Designing a nanobody against a Rhizobium histidine kinase

Target histidine kinase from Rhizobium, possibly a single domain of it: MQFSVEAAPMEPSEPAIAERRALIDHLRAVIANLAHGLAADGQLELVPLMLEINEVLRDLTDEISHADAAYSDEIIAGTVRLIRTSHALLDDEVIAQTIH

Starting nanobody, numbered sequentially along the chain rather than by an antibody scheme: QVQLVESGGGLVQAGGSLRLSCVVSGSLEGVDAIGWYRQAPGKQRELVAAIFFAGRPSYVDSVKGRFTISKDNAKKTVYLQMNSLKPEDTADYFCNLVRLGGGLESVWGQGTQVTVSS

Predicted structure:
């Protein structure tokens, strides 16, 4: 059996777009959960920014085929920093409650 | 290490304009978010406008098309141009600067009052 005419080559930008969309969808879910957790703890400092960035990410998903890769990469990187900081704040609040 | 000082508030008639300034003592490099919040008496502080990550301004719906946030890195100043002011824009306006990375650095100014009369 010979290989069929292999599946049409994927455009390099189309697999990258699909990966970016999936990543952005994941980041939006993580941000929503962290914003909820921080708000429940009364740590409100980042919550307005997290909600606004969630809207930016939603718009980026809608525009992903037209978005500059450098722009989307900067938004993703900044969002990852926000997630790491938010997660650490939530973990520190648990530790502070335990220790006093 | 970083300090923020707001100015430019005042009394203005509805339909008028004001420009708020936030002077930053210290570097604007590595800032993840800088923005304007407002707090009316008896209400929670709410975001108005921010510049974050890629430098693209973002606005809450109630001010879109009326307010413009911008920054001047040489003057270490962030501005809020407020046009078509309404009485519901009456509040204390606060500048906020956020750095992320190993922990949260969040710095607030002392605020500047904006009063919009009918």
């Amino acid at each position: 059996m010979q290989f069929s005419v292999e599946a049409a080559p994927m455009e390099p930008s189309e697999p990258a777009i699909a990966e970016r969309r999936a990543l952005i969808d994941h980041l939006r879910a993580v941000i929503a959960n962290l914003a909820h957790g921080l708000a429940a703890d009364g740590q409100l400092e980042l919550v307005p920014l997290m909600l606004e960035i969630n809207e930016v990410l939603r718009d980026l998903t809608d525009e992903i085929s037209h978005a500059d890769a450098a722009y989307s990469d900067e938004i993703i990187a900044g969002t990852v920093r926000l997630i790491r900081t938010s997660h650490a704040l939530l973990d520190d609040e648990v530790i502070a409650q335990t220790i006093h | 290490q970083v300090q923020l000082v707001e100015s430019g508030g005042g009394l203005v008639q509805a339909g008028g304009s004001l420009r708020l300034s936030c002077v930053v003592s210290g570097s604007l490099e590595g800032v993840d978010a800088i923005g304007w919040y407002r707090q009316a008496p008896g209400k929670q502080r709410e975001l108005v406008a921010a510049i974050f990550f890629a430098g693209r301004p973002s606005y809450v719906d109630s001010v879109k098309g009326r307010f413009t946030i911008s920054k001047d890195n040489a003057k270490k100043t962030v501005y809020l141009q407020m046009n078509s002011l309404k009485p519901e824009d009456t509040a204390d306006y606060f500048c906020n600067l956020v750095r992320l990375g190993g922990g949260l650095e969040s710095v607030w100014g002392q605020g500047t009052q904006v009063t919009v009369s009918s």

All structures and binding outcomes here are computational predictions, and none has been measured.

Q: What happens when the binder's CDR2 changes from F to D at position 52?

A: The calculation strongly disfavors this mutant. In the parent, the starting design, F52 lies against target E52, I53 and V56. With D there, no reliable complex is predicted, probably because a small acid cannot cover the nonpolar side chains and is repelled by target E52.

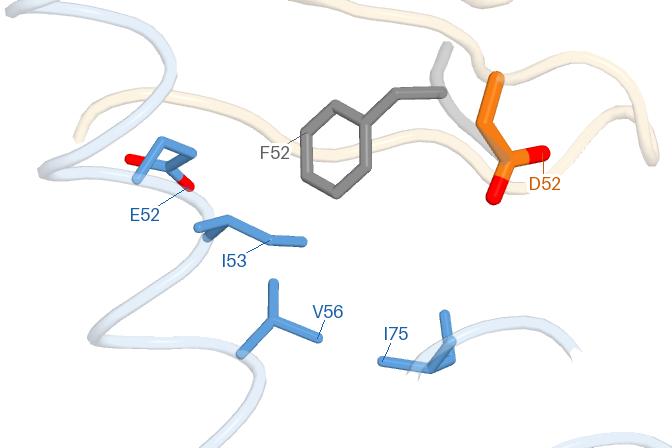
F to D at position 52, overlaid on the parent's pose near target E52, I53 and V56, with the old side chain gray, the new one orange and target residues blue. In every panel, a dashed line is a polar contact in that particular model; only those that persist from model to model count as bonds in the text.

Q: What about D to G at position 32 in CDR1, with V to W at position 98 in CDR3?

A: This pair is expected to hurt badly. Binder D32 forms a salt bridge with target R81, and V98 only grazes target L49. The mutant has no dependable placement. Losing the charge pair or crowding the interface with W could each be responsible.

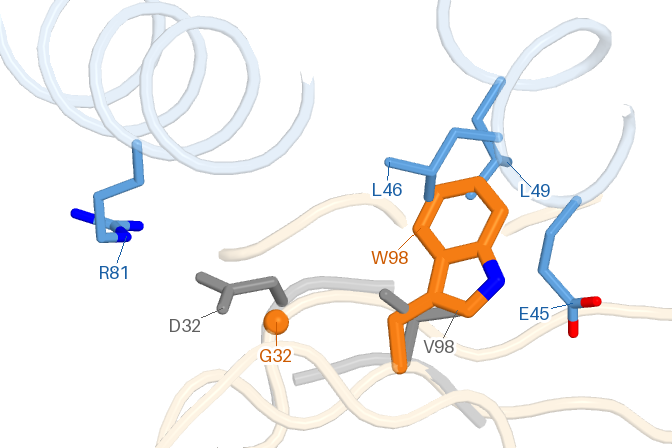
D to G at position 32 and V to W at position 98, overlaid on the parent's pose near target L49 and R81.

Q: How does R to L at position 56, in CDR2, fare?

A: It is favored by the calculation and becomes the parent. Binder R56 touches and hydrogen-bonds to target Y71, whereas L56 rests on target V56 and I75, a greasy patch that seems to suit a nonpolar side chain. Binder A54 also reaches target E74, and the L100 backbone gains a hydrogen bond to target T85, though F52 leaves target V56.

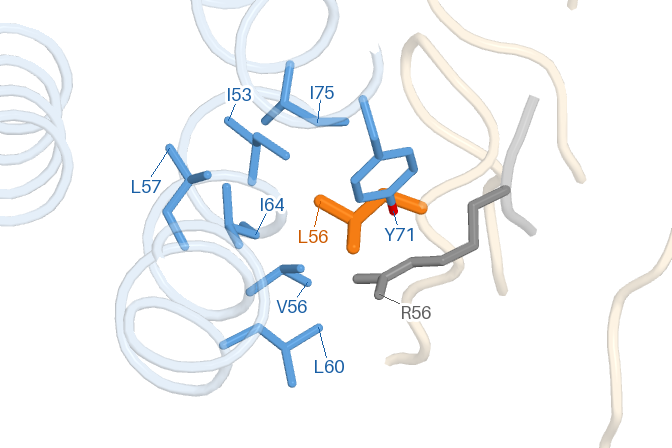
R to L at position 56, with target V56, Y71 and I75.

Q: What follows from S to H at position 58 in CDR2, with L to M at position 100 in CDR3?

A: Together they are expected to hurt. Binder H58 keeps the serine's hydrogen bond to target E52 but no longer packs against it. M100 holds target L82 and T85 while giving up L46 and R81. The branched leucine may fill this site better, although neither mutation is tested alone.

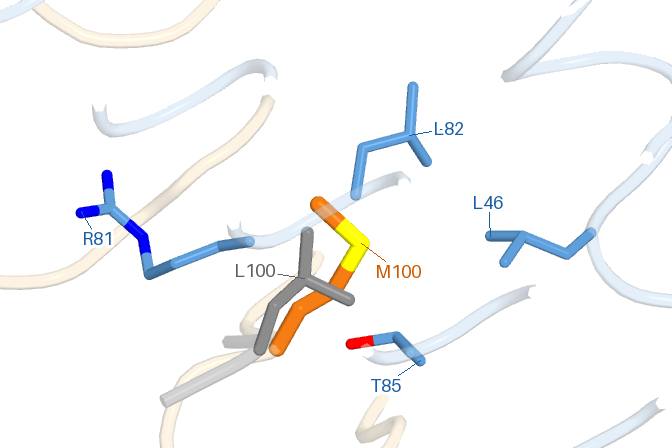
L to M at position 100, with target L46, R81, L82 and T85.

Q: And F to K at position 52, with L to D at position 56?

A: The calculation heavily disfavors the pair. In this parent, binder F52 covers target L49, E52 and I53, and L56 covers target V56 and I75. The mutant cannot be placed with confidence, plausibly because both mutations bring charge to a largely nonpolar surface.

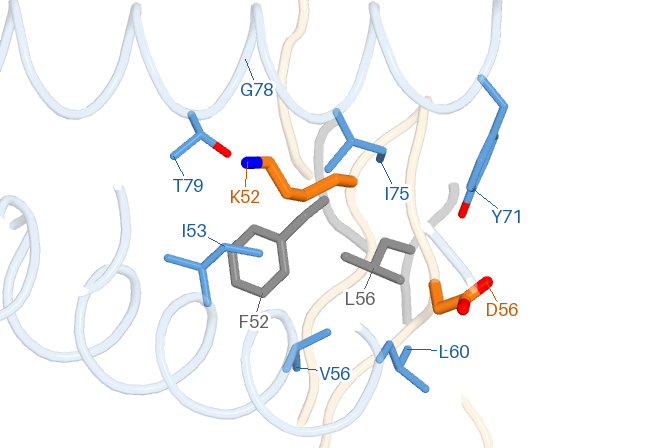
F to K at position 52 and L to D at position 56, overlaid on the parent's pose near target I53, V56 and I75.

Q: What does F to Y at position 53 in CDR2 do, alongside G to L at position 103 in CDR3?

A: A large loss is predicted. Binder F53 sits among target I53, I75, G78 and T79. Y53 adds a hydrogen bond to T79 and reaches L82 but leaves I75. Binder L103 only brushes target L89, where the glycine brushed T85. Binder A54 also loses target Y71, and L100 loses target R81. Either mutation could be the cause.

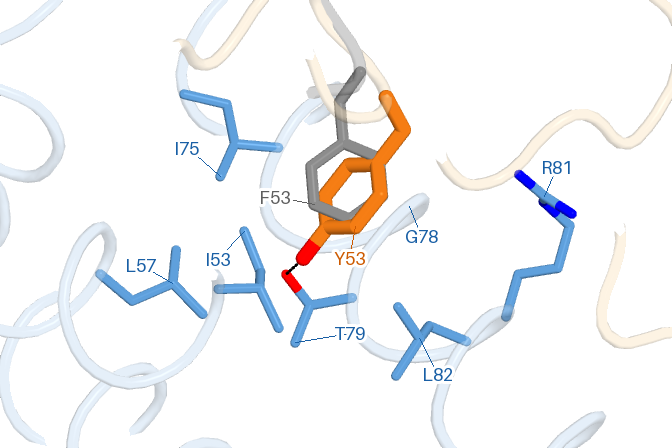
F to Y at position 53, with target I53, I75, T79 and L82.

Q: What if the only mutation is S to I at position 58?

A: The calculation is indifferent, so the parent stays. Binder I58 touches target E52 and V56, as the serine does, without the hydrogen bond to E52. Nearby contacts are both gained and lost. That bond appears dispensable, or at least replaceable by packing.

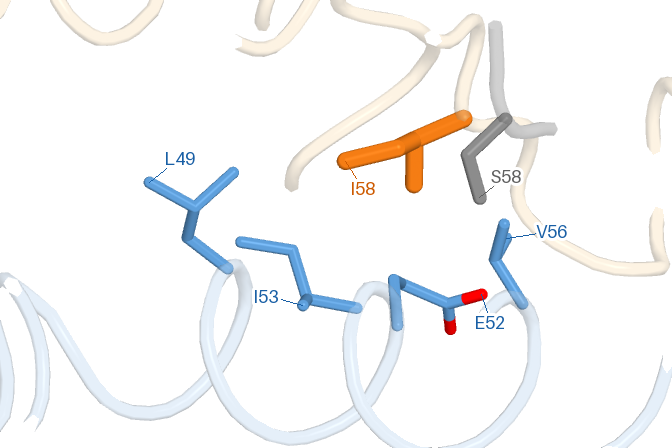
S to I at position 58, with target E52 and V56.

Q: How about F to M at position 53, with G to H at position 103?

A: This mutant is disfavored. Binder M53 keeps target I53 and G78 but loses I75 and T79, suggesting that a flexible chain fills the site less fully than a ring. Binder H103, like the glycine, hardly meets target T85, though it may share the blame.

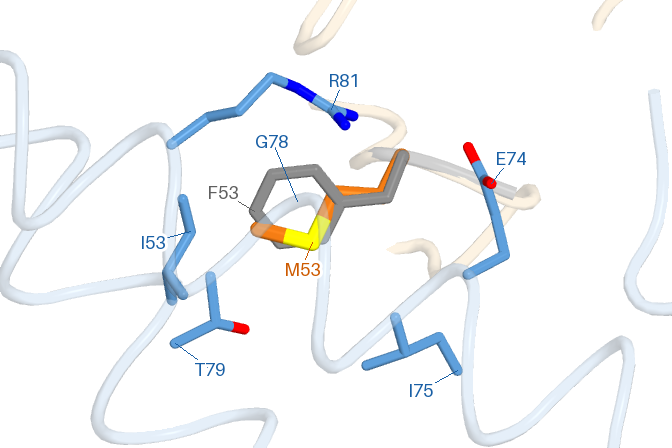
F to M at position 53, with target I53, I75, G78 and T79.

Q: What comes of D to E at position 32, with S to G at position 106 in CDR3?

A: They are expected to hurt considerably. Binder E32 preserves the salt bridge with target R81, while G106 drops the serine's hydrogen bond to target E45. The binder shifts, losing contacts with target Y71, E52 and L46. The longer acid or the more flexible glycine might unsettle its position.

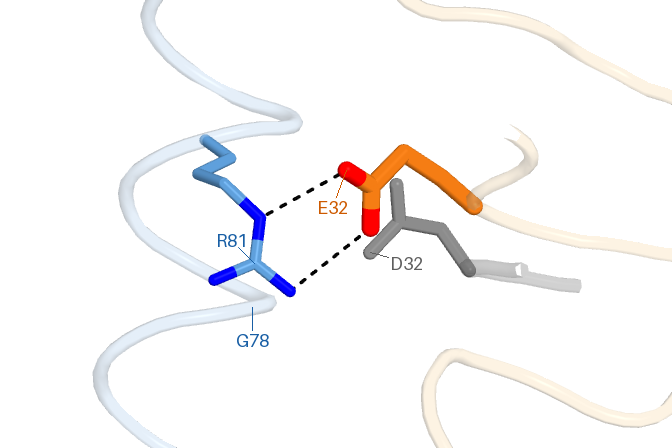
D to E at position 32, with target G78 and R81.

Q: What about F to N at position 52, with G to I at position 101 in CDR3?

A: The pair is strongly disfavored. Binder F52 lies on target L49, E52 and I53, while G101 skims target R81. No trustworthy complex emerges for the mutant. Even an uncharged polar group may be a poor substitute for the ring, though I101 could contribute.

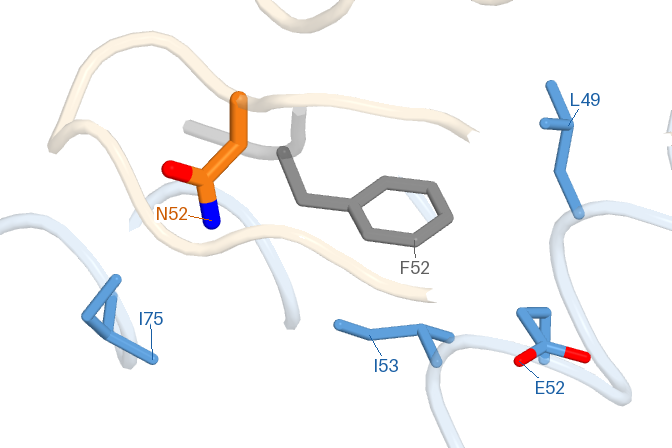
F to N at position 52, overlaid on the parent's pose near target L49, E52 and I53.

Q: How does S to R at position 58 fare?

A: It is expected to hurt greatly. Binder R58 stays on target V56 and forms a salt bridge with target D59, but abandons target E52, and binder L100 loses target L46. Since isoleucine is tolerated here, the missing hydrogen bond is an unlikely explanation on its own. Arginine's length or charge may disturb the fit.

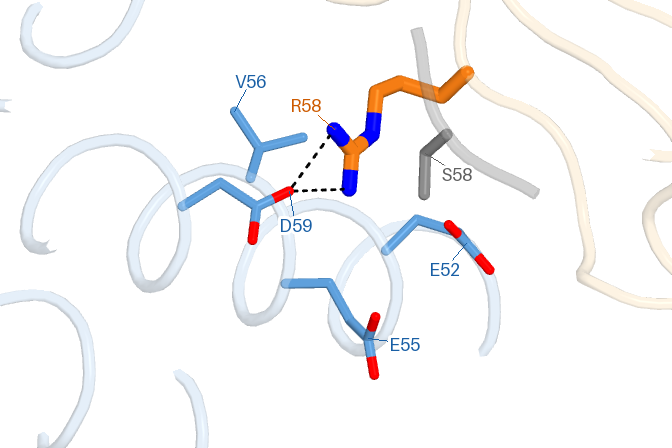
S to R at position 58, with target E52, V56 and D59.

Q: What happens with L to I at position 100 and G to L at position 103?

A: The calculation disfavors them by a wide margin. Binder I100 keeps target L46 and T85 and reaches L89, but loses R81, L82 and the backbone hydrogen bond to T85. Binder L103 scarcely touches target L89. The binder moves, pulling CDR2 off target Y71. Branching nearer the backbone at 100, or bulk at 103, may force this shift.

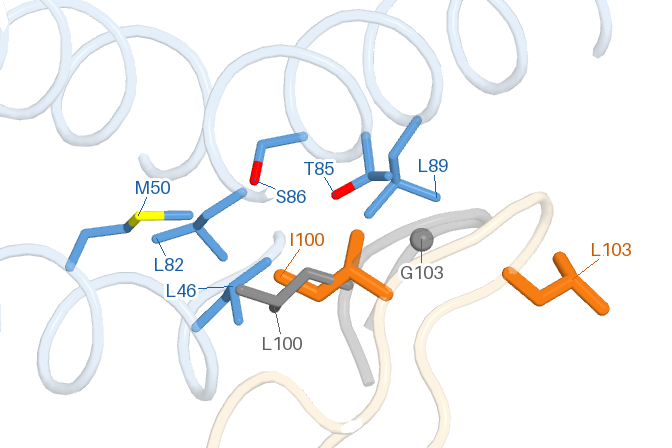
L to I at position 100 and G to L at position 103, with the parent overlaid on the new pose near target L46, L82, T85 and L89.

Q: And L to Q at position 100?

A: This mutation is expected to do major harm. Binder Q100 touches and hydrogen-bonds to target T85 but loses the leucine's contacts with target L46, R81 and L82. A polar amide apparently cannot replace that hydrophobic packing.

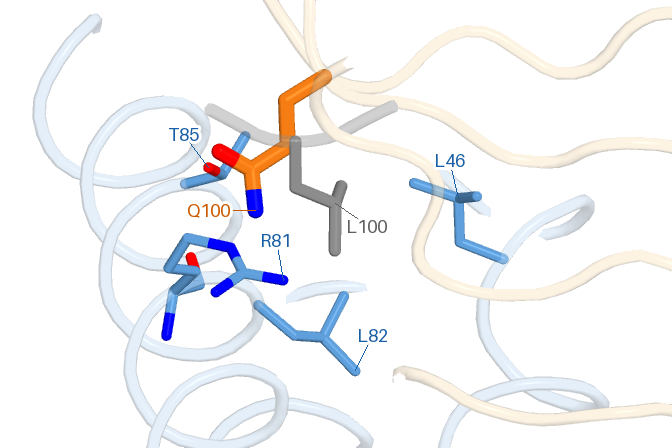
L to Q at position 100, with target L46, R81, L82 and T85.

Q: What do A to G at position 54 and Y to H at position 59, both in CDR2, bring?

A: They are expected to help, and this mutant becomes the parent. Binder A54 touches target Y71 and E74, whereas G54 has no lasting contact. Position 59 only grazes target E52 either way. Elsewhere, binder Y37 settles on target P48 and S106 on target E45. The local contacts do not explain the gain, though glycine may let the loop relax.

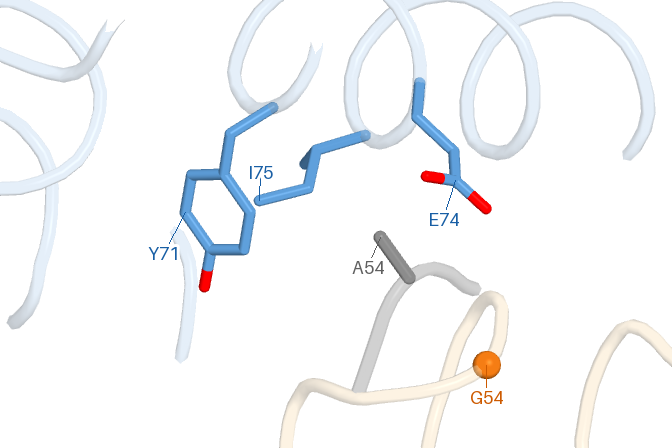
A to G at position 54, with target Y71, E74 and I75.

Q: What about P to T at position 57 in CDR2, with L to F at position 104 in CDR3?

A: The calculation favors the pair, which is carried into the new parent. Binder F104 keeps the leucine's contacts with target E45 and L46 and extends to T85 and L89. Binder T57 brushes target V56, where proline made no steady contact. The binder's G54 backbone gains a hydrogen bond to target Y71, while packing on target P48 and L49 thins. The ring's wider reach is a plausible cause, but T57 may also matter.

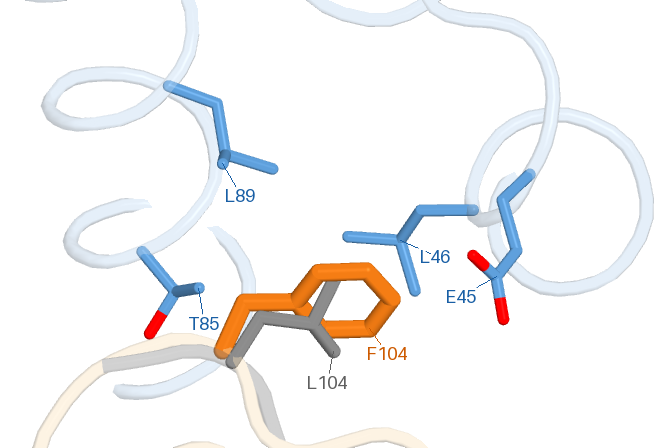
L to F at position 104, with target E45, L46, T85 and L89.

Q: How does F to Y at position 53 fare with G to K at position 101?

A: The prediction is essentially unchanged, and the parent is kept. Binder Y53 retains target I53, I75, G78 and T79 and adds hydrogen bonds to T79, while K101 lies against target R81. Tyrosine can evidently fit. Its earlier poor result may reflect L103 or the different parent.

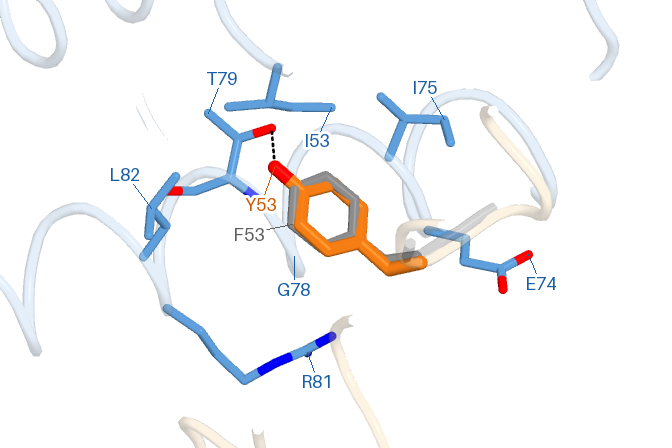
F to Y at position 53, with target I53, I75, G78 and T79.

Q: What follows from F to E at position 52, with S to F at position 106?

A: These are expected to hurt severely. Binder F52 now rests on target I53 and V56, and S106 hydrogen-bonds to target E45. The mutant yields no credible complex. An acid on that nonpolar patch is a likely problem, though the bulky F106 could be another.

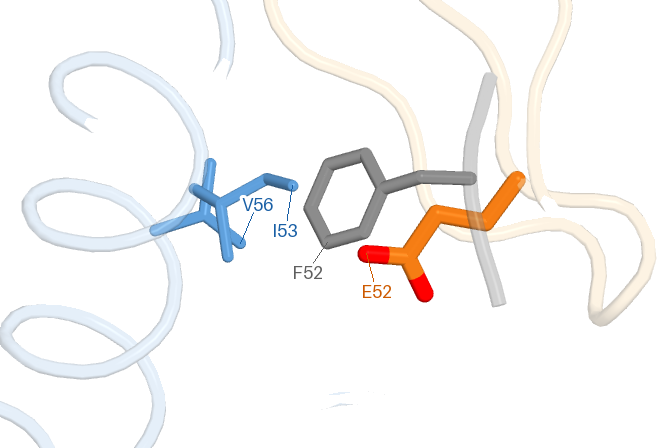
F to E at position 52, overlaid on the parent's pose near target I53 and V56.

Q: What about F to H at position 53, with H to N at position 59?

A: This mutant is sharply disfavored. Binder H53 leaves target I53, I75, G78 and T79 for R81, while position 59 still hardly touches target E52. The binder's backbone hydrogen bonds to target Y71 and T85 vanish. Histidine may be too polar for the site, although it is not tested alone.

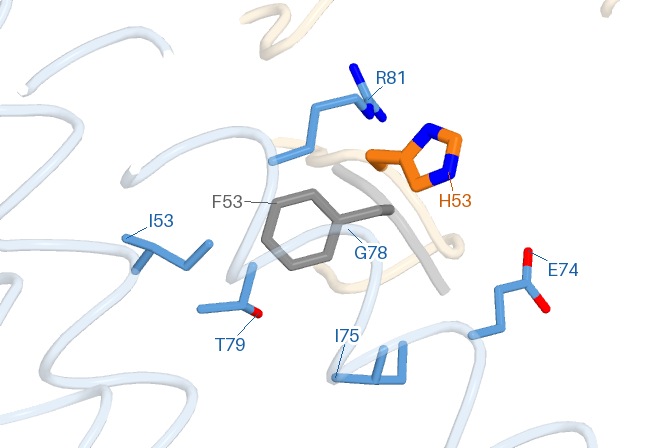
F to H at position 53, with target I53, I75, T79 and R81.

Q: And S to A at position 58, with S to N at position 106?

A: The calculation finds little difference, so the parent stands. Binder A58 and N106 lose the serines' hydrogen bonds to target E52 and E45, keeping only faint contact, and binder W108 also loses its bond to E45. These polar links seem to contribute little.

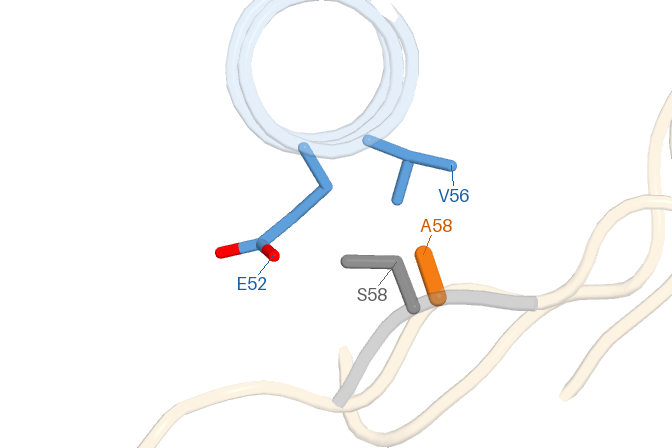
S to A at position 58, with target E52 and V56.

Q: Which design comes out best?

A: The last parent, which the calculation favors far above the start and models with a confident interface. It carries A to G at position 54, R to L at position 56, P to T at position 57, Y to H at position 59 and L to F at position 104.

Final sequence: QVQLVESGGGLVQAGGSLRLSCVVSGSLEGVDAIGWYRQAPGKQRELVAAIFFGGLTSHVDSVKGRFTISKDNAKKTVYLQMNSLKPEDTADYFCNLVRLGGGFESVWGQGTQVTVSS

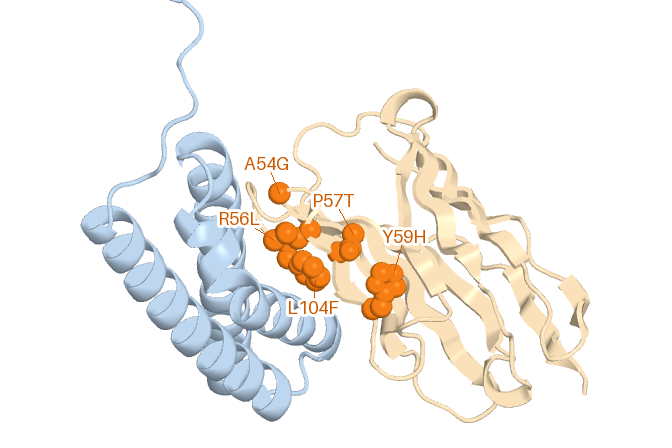
The final complex, with the target pale blue, the binder pale orange and side chains that differ from the start as orange spheres.

Q: What does this target want from a binder?

A: The predictions favor hydrophobic coverage of its helices. In CDR2, that means F52 on target I53 and V56, F53 (or perhaps Y) among target I53, I75, G78 and T79, and L56 on target V56 and I75. In CDR3, it means L100 against target L46, R81, L82 and T85, probably helped by F104 reaching target L89.

Binder D32 pairs with target R81 in every parent and seems worth keeping, as does G103, though neither is changed alone. Position 58 tolerates S, I or A, and its hydrogen bond looks optional.

The calculation argues against charged or small polar side chains at binder position 52, polar ones at 100, and R at 58. More tentatively, it disfavors M or H at 53 and M or I at 100. New hydrogen bonds or salt bridges are not predicted to compensate for lost nonpolar packing.